# Exploring mutations in a minibinder against an HTH rpiR-type protein

The target is an HTH rpiR-type domain-containing protein from Hyphomicrobiales.

Target sequence: MIDHTDADSGVAQASALLKRHYDATAATLSRSERLIADYLLTLAPADLAFRSAGEIALATGTSDATVIRTARRLGFSGLPELKRLVNRPIATHTAPSARLNHKIKSVAPDAKAARDAVFDAAQEILESTREALDPAAIEQAVALFETSGAIWCVGIGVAEQPARHLATGLLRAGLVTHVVSSSGFDLANSMIGLRPGDSIVLFHAATRRKDVAALIAHAGSMDVSVILVSGAQLNELYRDHVAVALRSVAVASKLASWLLGAMVIGDLLTFRFSARNPERAAQTHDQLNQLRSKFE

Starting binder sequence: MDEEKLKEAMEKFVEIMEEIRDANREKPTKEQLEKLLDLMDKIVEYGTEEEKDEFADYLIENYGYDHPGHPLVIEMFKERVYFADE

Modelled complex:
Amino acid sequence: MIDHTDADSGVAQASALLKRHYDATAATLSRSERLIADYLLTLAPADLAFRSAGEIALATGTSDATVIRTARRLGFSGLPELKRLVNRPIATHTAPSARLNHKIKSVAPDAKAARDAVFDAAQEILESTREALDPAAIEQAVALFETSGAIWCVGIGVAEQPARHLATGLLRAGLVTHVVSSSGFDLANSMIGLRPGDSIVLFHAATRRKDVAALIAHAGSMDVSVILVSGAQLNELYRDHVAVALRSVAVASKLASWLLGAMVIGDLLTFRFSARNPERAAQTHDQLNQLRSKFE
Amino acid sequence: MDEEKLKEAMEKFVEIMEEIRDANREKPTKEQLEKLLDLMDKIVEYGTEEEKDEFADYLIENYGYDHPGHPLVIEMFKERVYFADE
């Protein structure tokens, strides 16, 4: 050992993850499996990563099959997963999105597996979105609604869905709302009615778009506040160019959509606005009932 | 050619991840963010679905969520790999 290793006695540290798995499962291991686990615990993570099942078997006087079985008894899907996770920082080992993403790629063979994967992804989106939402930012967005002329709910493509959802909720709470789902030149045409004192709620997940950038810049030049609902990339890119940046956590998978978090953010904004403005909401409800009686 | 461009983009991406950690930053600087976004665009353009997925796993495995400056960048890249079209 050339080291470069001055501290020969403690340099090769076992993975904390591997040790936790060993401690949790030691009572279930056979004698041969314990020999393997003990051997693995003597290896630095990098050394373990380069050991094949055959090399481990040779070193422990066991078989490849027993090595693979030991990795499974320790709580991994096999030796490749053990090696991969042992070489990760601890935070990564507990990150729900990393585990879920791996699971989705390997385990949707039937409707039960697909159900579980989709609901697990949805649960992660909801929890992560809740953790990412700053209550002060929600209050700021609602305060903007309270002083705005009209609220322009903008969403291109599939983002039209949360935009329309929010617009409907705010309309029923007493605000004047517009839904815009156009892009390019049609977006410009649709926004011609935008006036100083209006607000925009812009739903856009992740990709950089010229028309989105132009809309944000135009709003800034017109004294129109923008509330951005996006994933992390656009939140960070536009944080200093919008009045409020709200993050729908857009992780996990192609099986579950960032739209789930965006819809819930819409519910949250509508609920909070109505809670802060109960008389306005009640008056709007009464007006709606009166108007509906005329369309009977 | 696309393989060389992909490798170069991934290497530059990793260099910025190391810079963020070495400077003990809580977030990338605005300049770093713009460079990262450009590199993400290149990786998405030049990488196969498998290559993009493997790089996401690499970033998670090697940087994880331990350093406060890395989670945002990893989440941004996962968004670019795993989102469907807008």

All structures and binding effects described here are computed predictions, not measurements.

## p.Leu33Trp

Does p.Leu33Trp tend to improve or spoil predicted binding? It spoils it badly compared with the starting design, our first baseline.

Leu33, in the binder's second helix, rests against the target's Glu236. With tryptophan, no reliable binding arrangement emerges, perhaps because the large ring cannot fit where leucine does. The baseline stays.

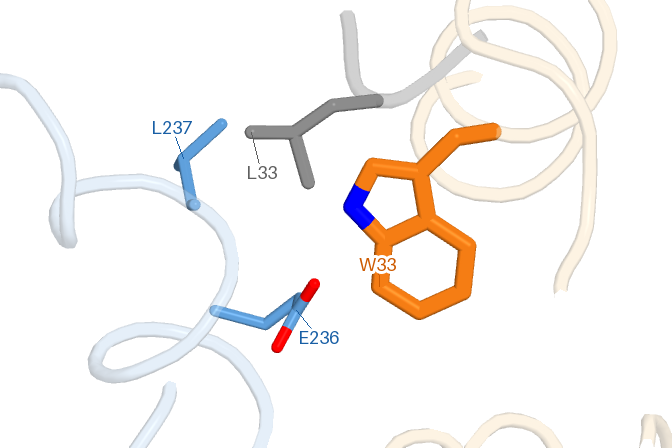
The p.Leu33Trp site, with the old side chain in gray, the new one in orange, and target residues Glu236 and Leu237 in blue. Each close-up shows one of several predicted models, with close polar atoms joined by dashes; the description keeps to bonds found in a majority of the models.

## p.Lys27Val and p.Lys30Arg

How would binding shift if the binder took on p.Lys27Val and p.Lys30Arg? It is predicted to stay about level, so neither mutation is kept.

Valine removes the salt bridge between binder loop position 27 and the target's Glu236. In helix 2, Lys30 only grazes the target's Asp240, whereas Arg30 lies against target Leu237 and hydrogen-bonds to its backbone. The loss and gain may cancel.

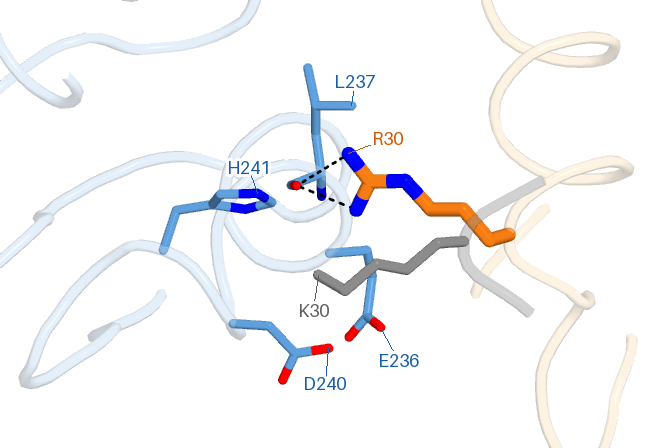
The p.Lys30Arg site with target residues Glu236, Leu237, Asp240 and His241.

## p.His67Asn

What's the verdict on p.His67Asn? Neutral: computed binding is essentially unchanged.

Neither histidine nor asparagine at this binder loop position keeps a steady contact with the target in these models, which probably explains the indifference. His67 remains.

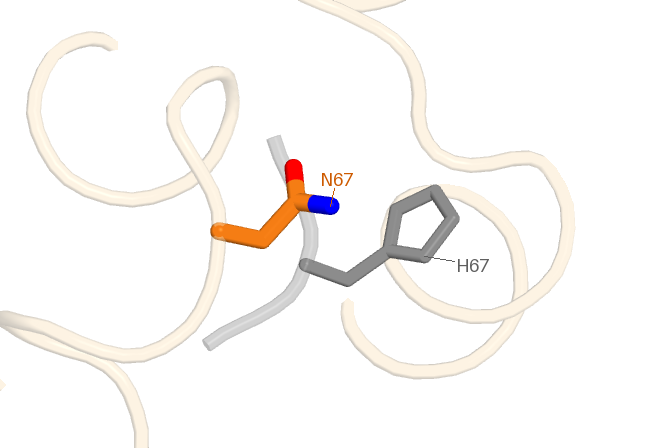
The p.His67Asn site, with no target residue near enough to draw.

## p.Leu37Lys

How does the p.Leu37Lys variant compare with the baseline? It is predicted to bind far more weakly.

Leu37, in binder helix 2, nestles among the target's Arg208, Gln233 and Leu237, and its backbone hydrogen-bonds to Arg208. With lysine, the binder cannot be placed confidently. A positive charge beside Arg208, replacing hydrophobic packing, is a plausible cause. Leucine stays.

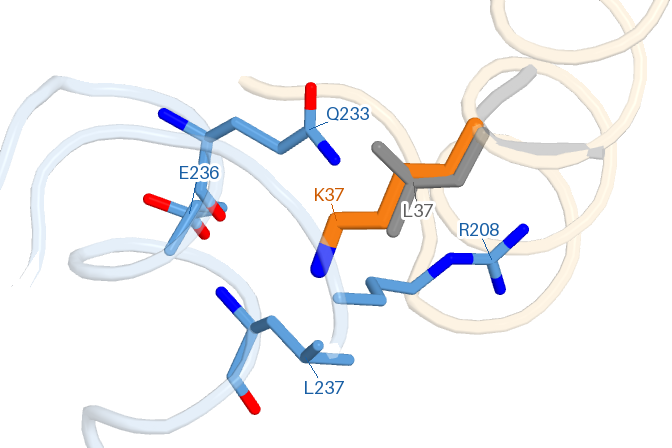
The p.Leu37Lys variant overlaid on the earlier pose, with target residues Arg208, Gln233, Glu236 and Leu237.

## p.Glu79Leu

Is p.Glu79Leu expected to improve or spoil binding? It is expected to spoil it severely, and is dropped.

Glu79, in binder helix 4, fits against the target's Gly231, Ala232 and Ala250 and hydrogen-bonds to the backbone of Ala232 and Gln233. A carboxylate can accept bonds from backbone NH groups, while leucine's side chain cannot. That may be why the variant finds no dependable pose.

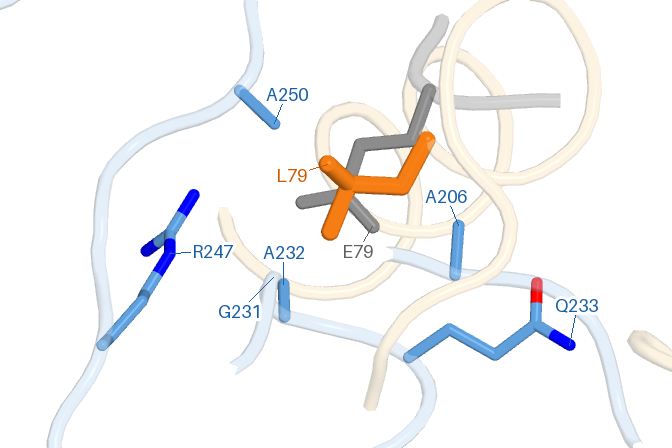
The p.Glu79Leu variant overlaid on the earlier pose, with target residues including Gly231, Ala232, Gln233 and Ala250.

## p.Leu33Asn

How would binding shift with p.Leu33Asn? It would likely weaken, according to the prediction, so Leu33 stays.

Replacing the leucine that touches the target's Glu236 again leaves the binder's placement uncertain. Since both polar asparagine and bulky tryptophan do worse, this position seems to suit a medium-sized hydrophobic side chain.

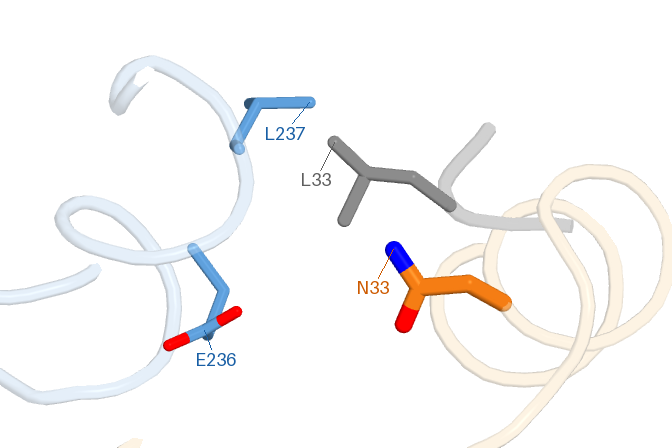
The p.Leu33Asn site with target residues Glu236 and Leu237.

## p.Lys27Arg

What's the verdict on p.Lys27Arg? Favorable: predicted binding improves, and this variant becomes the baseline.

Like lysine, the binder's Arg27 forms a salt bridge with target Glu236 and sits near the like-charged target Arg239. The pose shifts, bringing binder Glu75 against target Ala232 and giving binder Met76 a backbone hydrogen bond to target Gln233. Both contacts also appear in the neutral variant carrying p.Lys27Val and p.Lys30Arg, so the benefit may lie in gaining them while keeping the salt bridge.

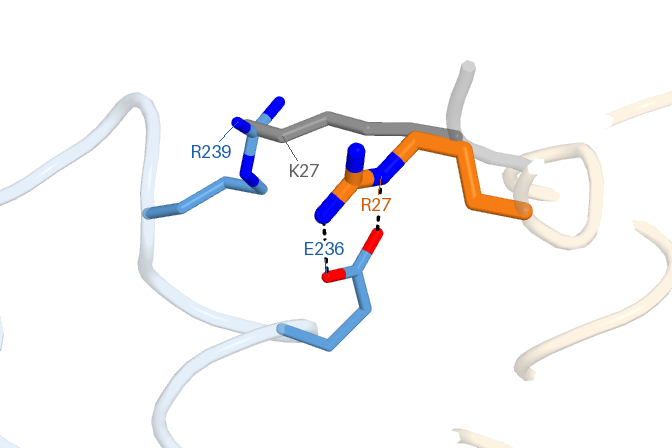
The p.Lys27Arg site with target residues Glu236 and Arg239.

## p.Asp57Asn and p.Glu79Ile

How does a variant with p.Asp57Asn and p.Glu79Ile compare with the new baseline? Its modelled binding is far weaker, and both mutations are discarded.

Asp57, in binder helix 3, has no stable target contact in the baseline, whereas Glu79 bonds to the target's backbone. No trustworthy pose emerges. The resemblance to p.Glu79Leu suggests that losing those bonds is responsible, although this pair does not isolate either mutation.

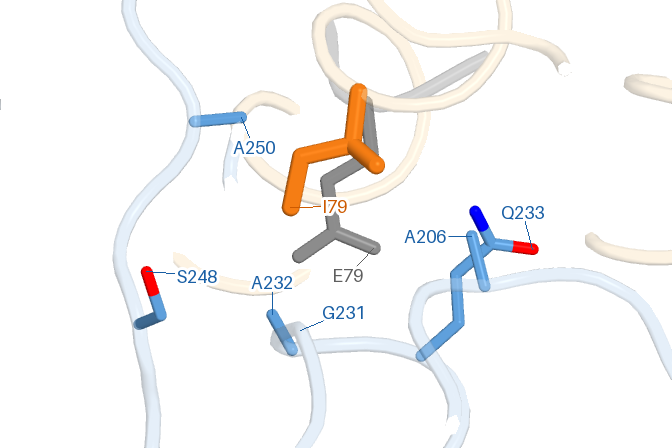
The p.Glu79Ile site overlaid on the earlier pose, with target residues including Gly231, Ala232, Gln233 and Ala250.

## p.Arg25Gln and p.Lys78His

Do p.Arg25Gln and p.Lys78His together tend to improve or spoil binding? They are predicted to improve it, and both join the baseline.

In binder helix 4, Lys78 merely brushes the target's Ala250 and Ala252, while His78 settles against Ala252 in a shifted pose. A compact ring may suit that small nonpolar residue better than a flexible, charged chain. Binder loop position 25 has no steady target contact before or after, but an indirect contribution cannot be excluded.

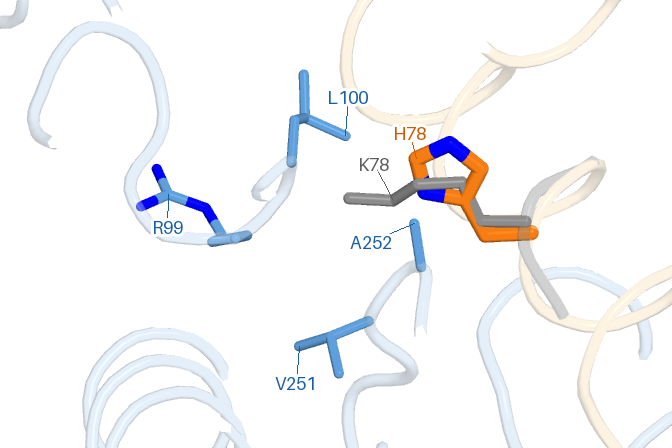
The p.Lys78His site, with the old binder overlaid on the new pose, beside target residues Arg99, Leu100, Val251 and Ala252.

## p.Asp38Pro and p.His70Asn

How would binding shift if the binder took on p.Asp38Pro and p.His70Asn? It is predicted to strengthen, so both are carried forward.

Proline in helix 2 gives up Asp38's salt bridge with target Arg208, and position 70 in helix 4 has no lasting target contact either way. As the pose shifts, binder Glu79 and Phe83 gain packing against target Ala206. However, binder Leu33 and Leu37 leave target Leu237, binder Glu49 loses its salt bridge with target Lys254, and binder Arg80 approaches the like-charged Arg208. The repositioning may help, but these mixed changes do not clearly explain the gain or single out either mutation.

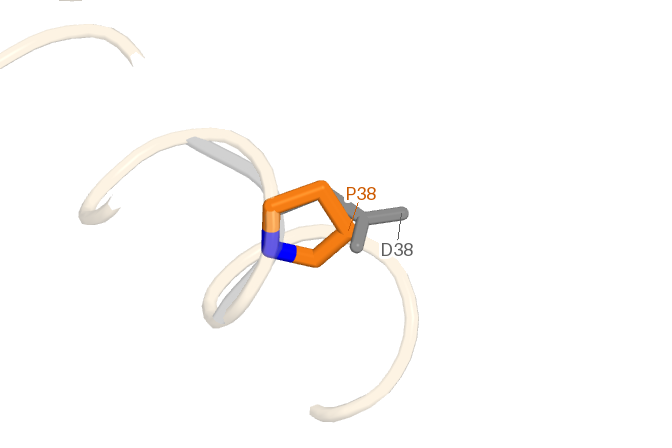
The p.Asp38Pro site, with the old binder overlaid on the new pose and no target residue near enough to draw.

## p.Asp66Gly and p.Phe83Tyr

What's the verdict on p.Asp66Gly with p.Phe83Tyr? Unfavorable, with weaker predicted binding, so the baseline stands.

Both positions lie in binder loops, and position 66 hardly touches the target in either form. Phe83 sits against the target's Ala205, Ala206 and Ala250. Tyr83 keeps only Ala250 of these, adding contact with target Trp258 and hydrogen bonds to the backbone of Val251 and Ala256. Leaving the alanines may cost more than is gained, even though the shifted pose also pairs binder Asp57 with target Arg84.

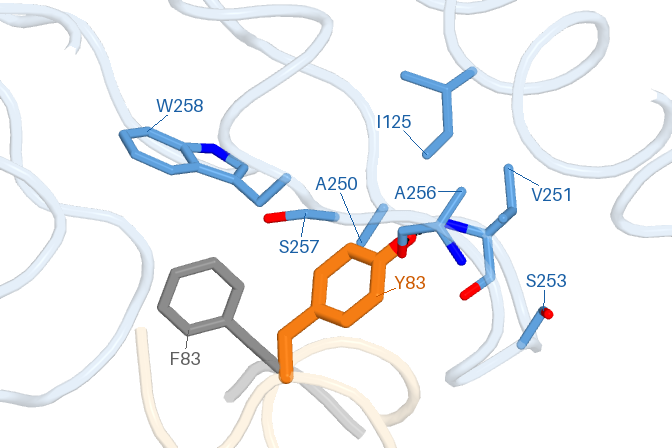
The p.Phe83Tyr site, with the old binder overlaid on the new pose, among target residues including Ala250, Val251, Ala256 and Trp258.

## p.Phe83Tyr and p.Ala84Gly

How does a variant with p.Phe83Tyr and p.Ala84Gly compare with the baseline? It is computed to bind more weakly and is set aside.

Tyr83 again trades the target's Ala205 and Ala206 for Trp258, now bonding to the backbone of target Ser253 and Ala256. Its loop neighbor at position 84 makes only glancing contact before and after. The pose moves, separating binder Asp57 from target Arg99 and binder Glu79 from target Ala206. Tyrosine is the shared suspect, though this pair cannot establish that.

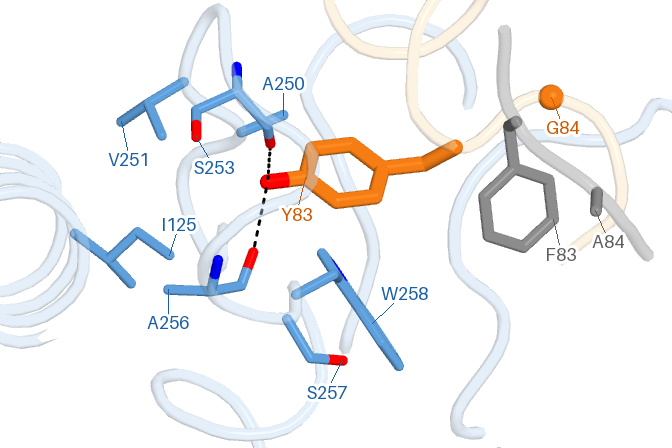
The p.Phe83Tyr and p.Ala84Gly sites with target residues including Ala250, Ser253, Ala256 and Trp258.

## p.Phe83Tyr

Does p.Phe83Tyr alone tend to improve or spoil binding? It is predicted to spoil it greatly, so Phe83 stays.

Tyr83 hydrogen-bonds to the target's backbone at Val251, Ser253 and Ala256, yet once more loses Ala205 and Ala206 as the pose shifts. Here the added hydroxyl is the only chemical change. It plausibly draws the ring away from its nonpolar seat, a reminder that extra hydrogen bonds need not improve a design.

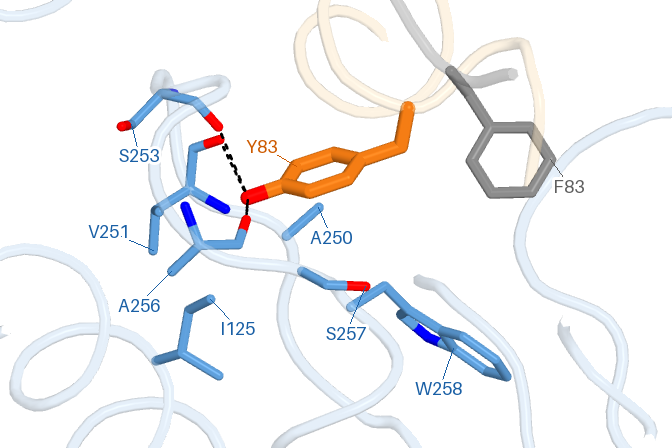
The p.Phe83Tyr site with target residues including Ala250, Val251, Ser253, Ala256 and Trp258.

## p.Pro38Asp and p.Arg80Gln

How would binding shift with p.Pro38Asp and p.Arg80Gln? It is expected to weaken, and neither mutation is kept.

Binder Asp38 regains its salt bridge with target Arg208. In binder helix 4, Gln80 removes a positive charge near that arginine and hydrogen-bonds to target Gln233. Both look attractive locally, but the pose shifts and binder Phe83 loses target Ala205 and Ala206. That loss, shared with the tyrosine variants, may outweigh the polar gains.

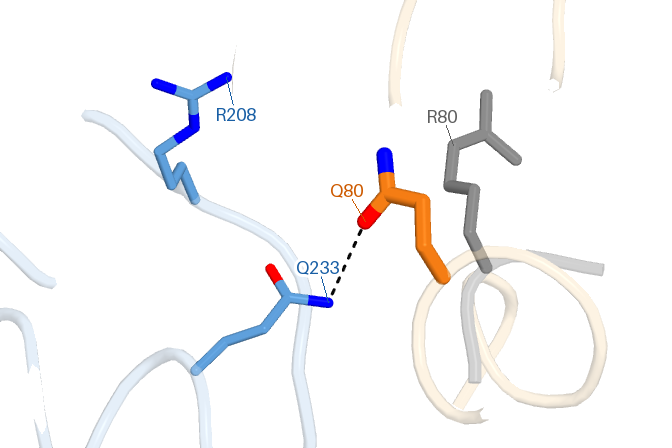
The p.Arg80Gln site with target residues Arg208 and Gln233.

## The resulting design and what the target wants

The best design carries p.Arg25Gln, p.Lys27Arg, p.Asp38Pro, p.His70Asn and p.Lys78His. It is predicted to bind far better than the starting design, with a confidently modelled interface.

Final binder sequence: MDEEKLKEAMEKFVEIMEEIRDANQERPTKEQLEKLLPLMDKIVEYGTEEEKDEFADYLIENYGYDHPGNPLVIEMFHERVYFADE

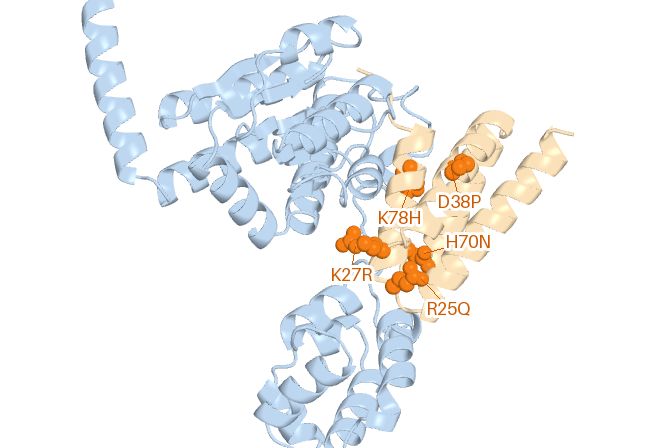
The whole final complex, with the target in pale blue, the binder in pale orange, and side chains that differ from the start as orange spheres.

The predictions favor a binder anchored by glutamate at 79, bonded to the backbone of target Ala232 and Gln233, and phenylalanine at 83, seated on target Ala205, Ala206 and Ala250. They also favor leucines at 33 and 37, against target Glu236 and Gln233 respectively, and arginine at 27, paired with Glu236.

Around these anchors, binder Asp41, Asp53, Asp57 and Glu75 form modelled salt bridges with target Arg208, Lys103, Arg99 and Arg247 respectively, though none is tested alone. Binder His78, which hydrogen-bonds to target Thr94 in the final model, is supported only together with Gln25, as is Pro38 with Asn70.

The predictions argue against a very bulky or small polar residue at binder position 33, a positive charge at 37, hydrophobic replacements at 79 and tyrosine at 83. They also suggest avoiding new polar contacts that come at the cost of Phe83's fit against the target's alanines.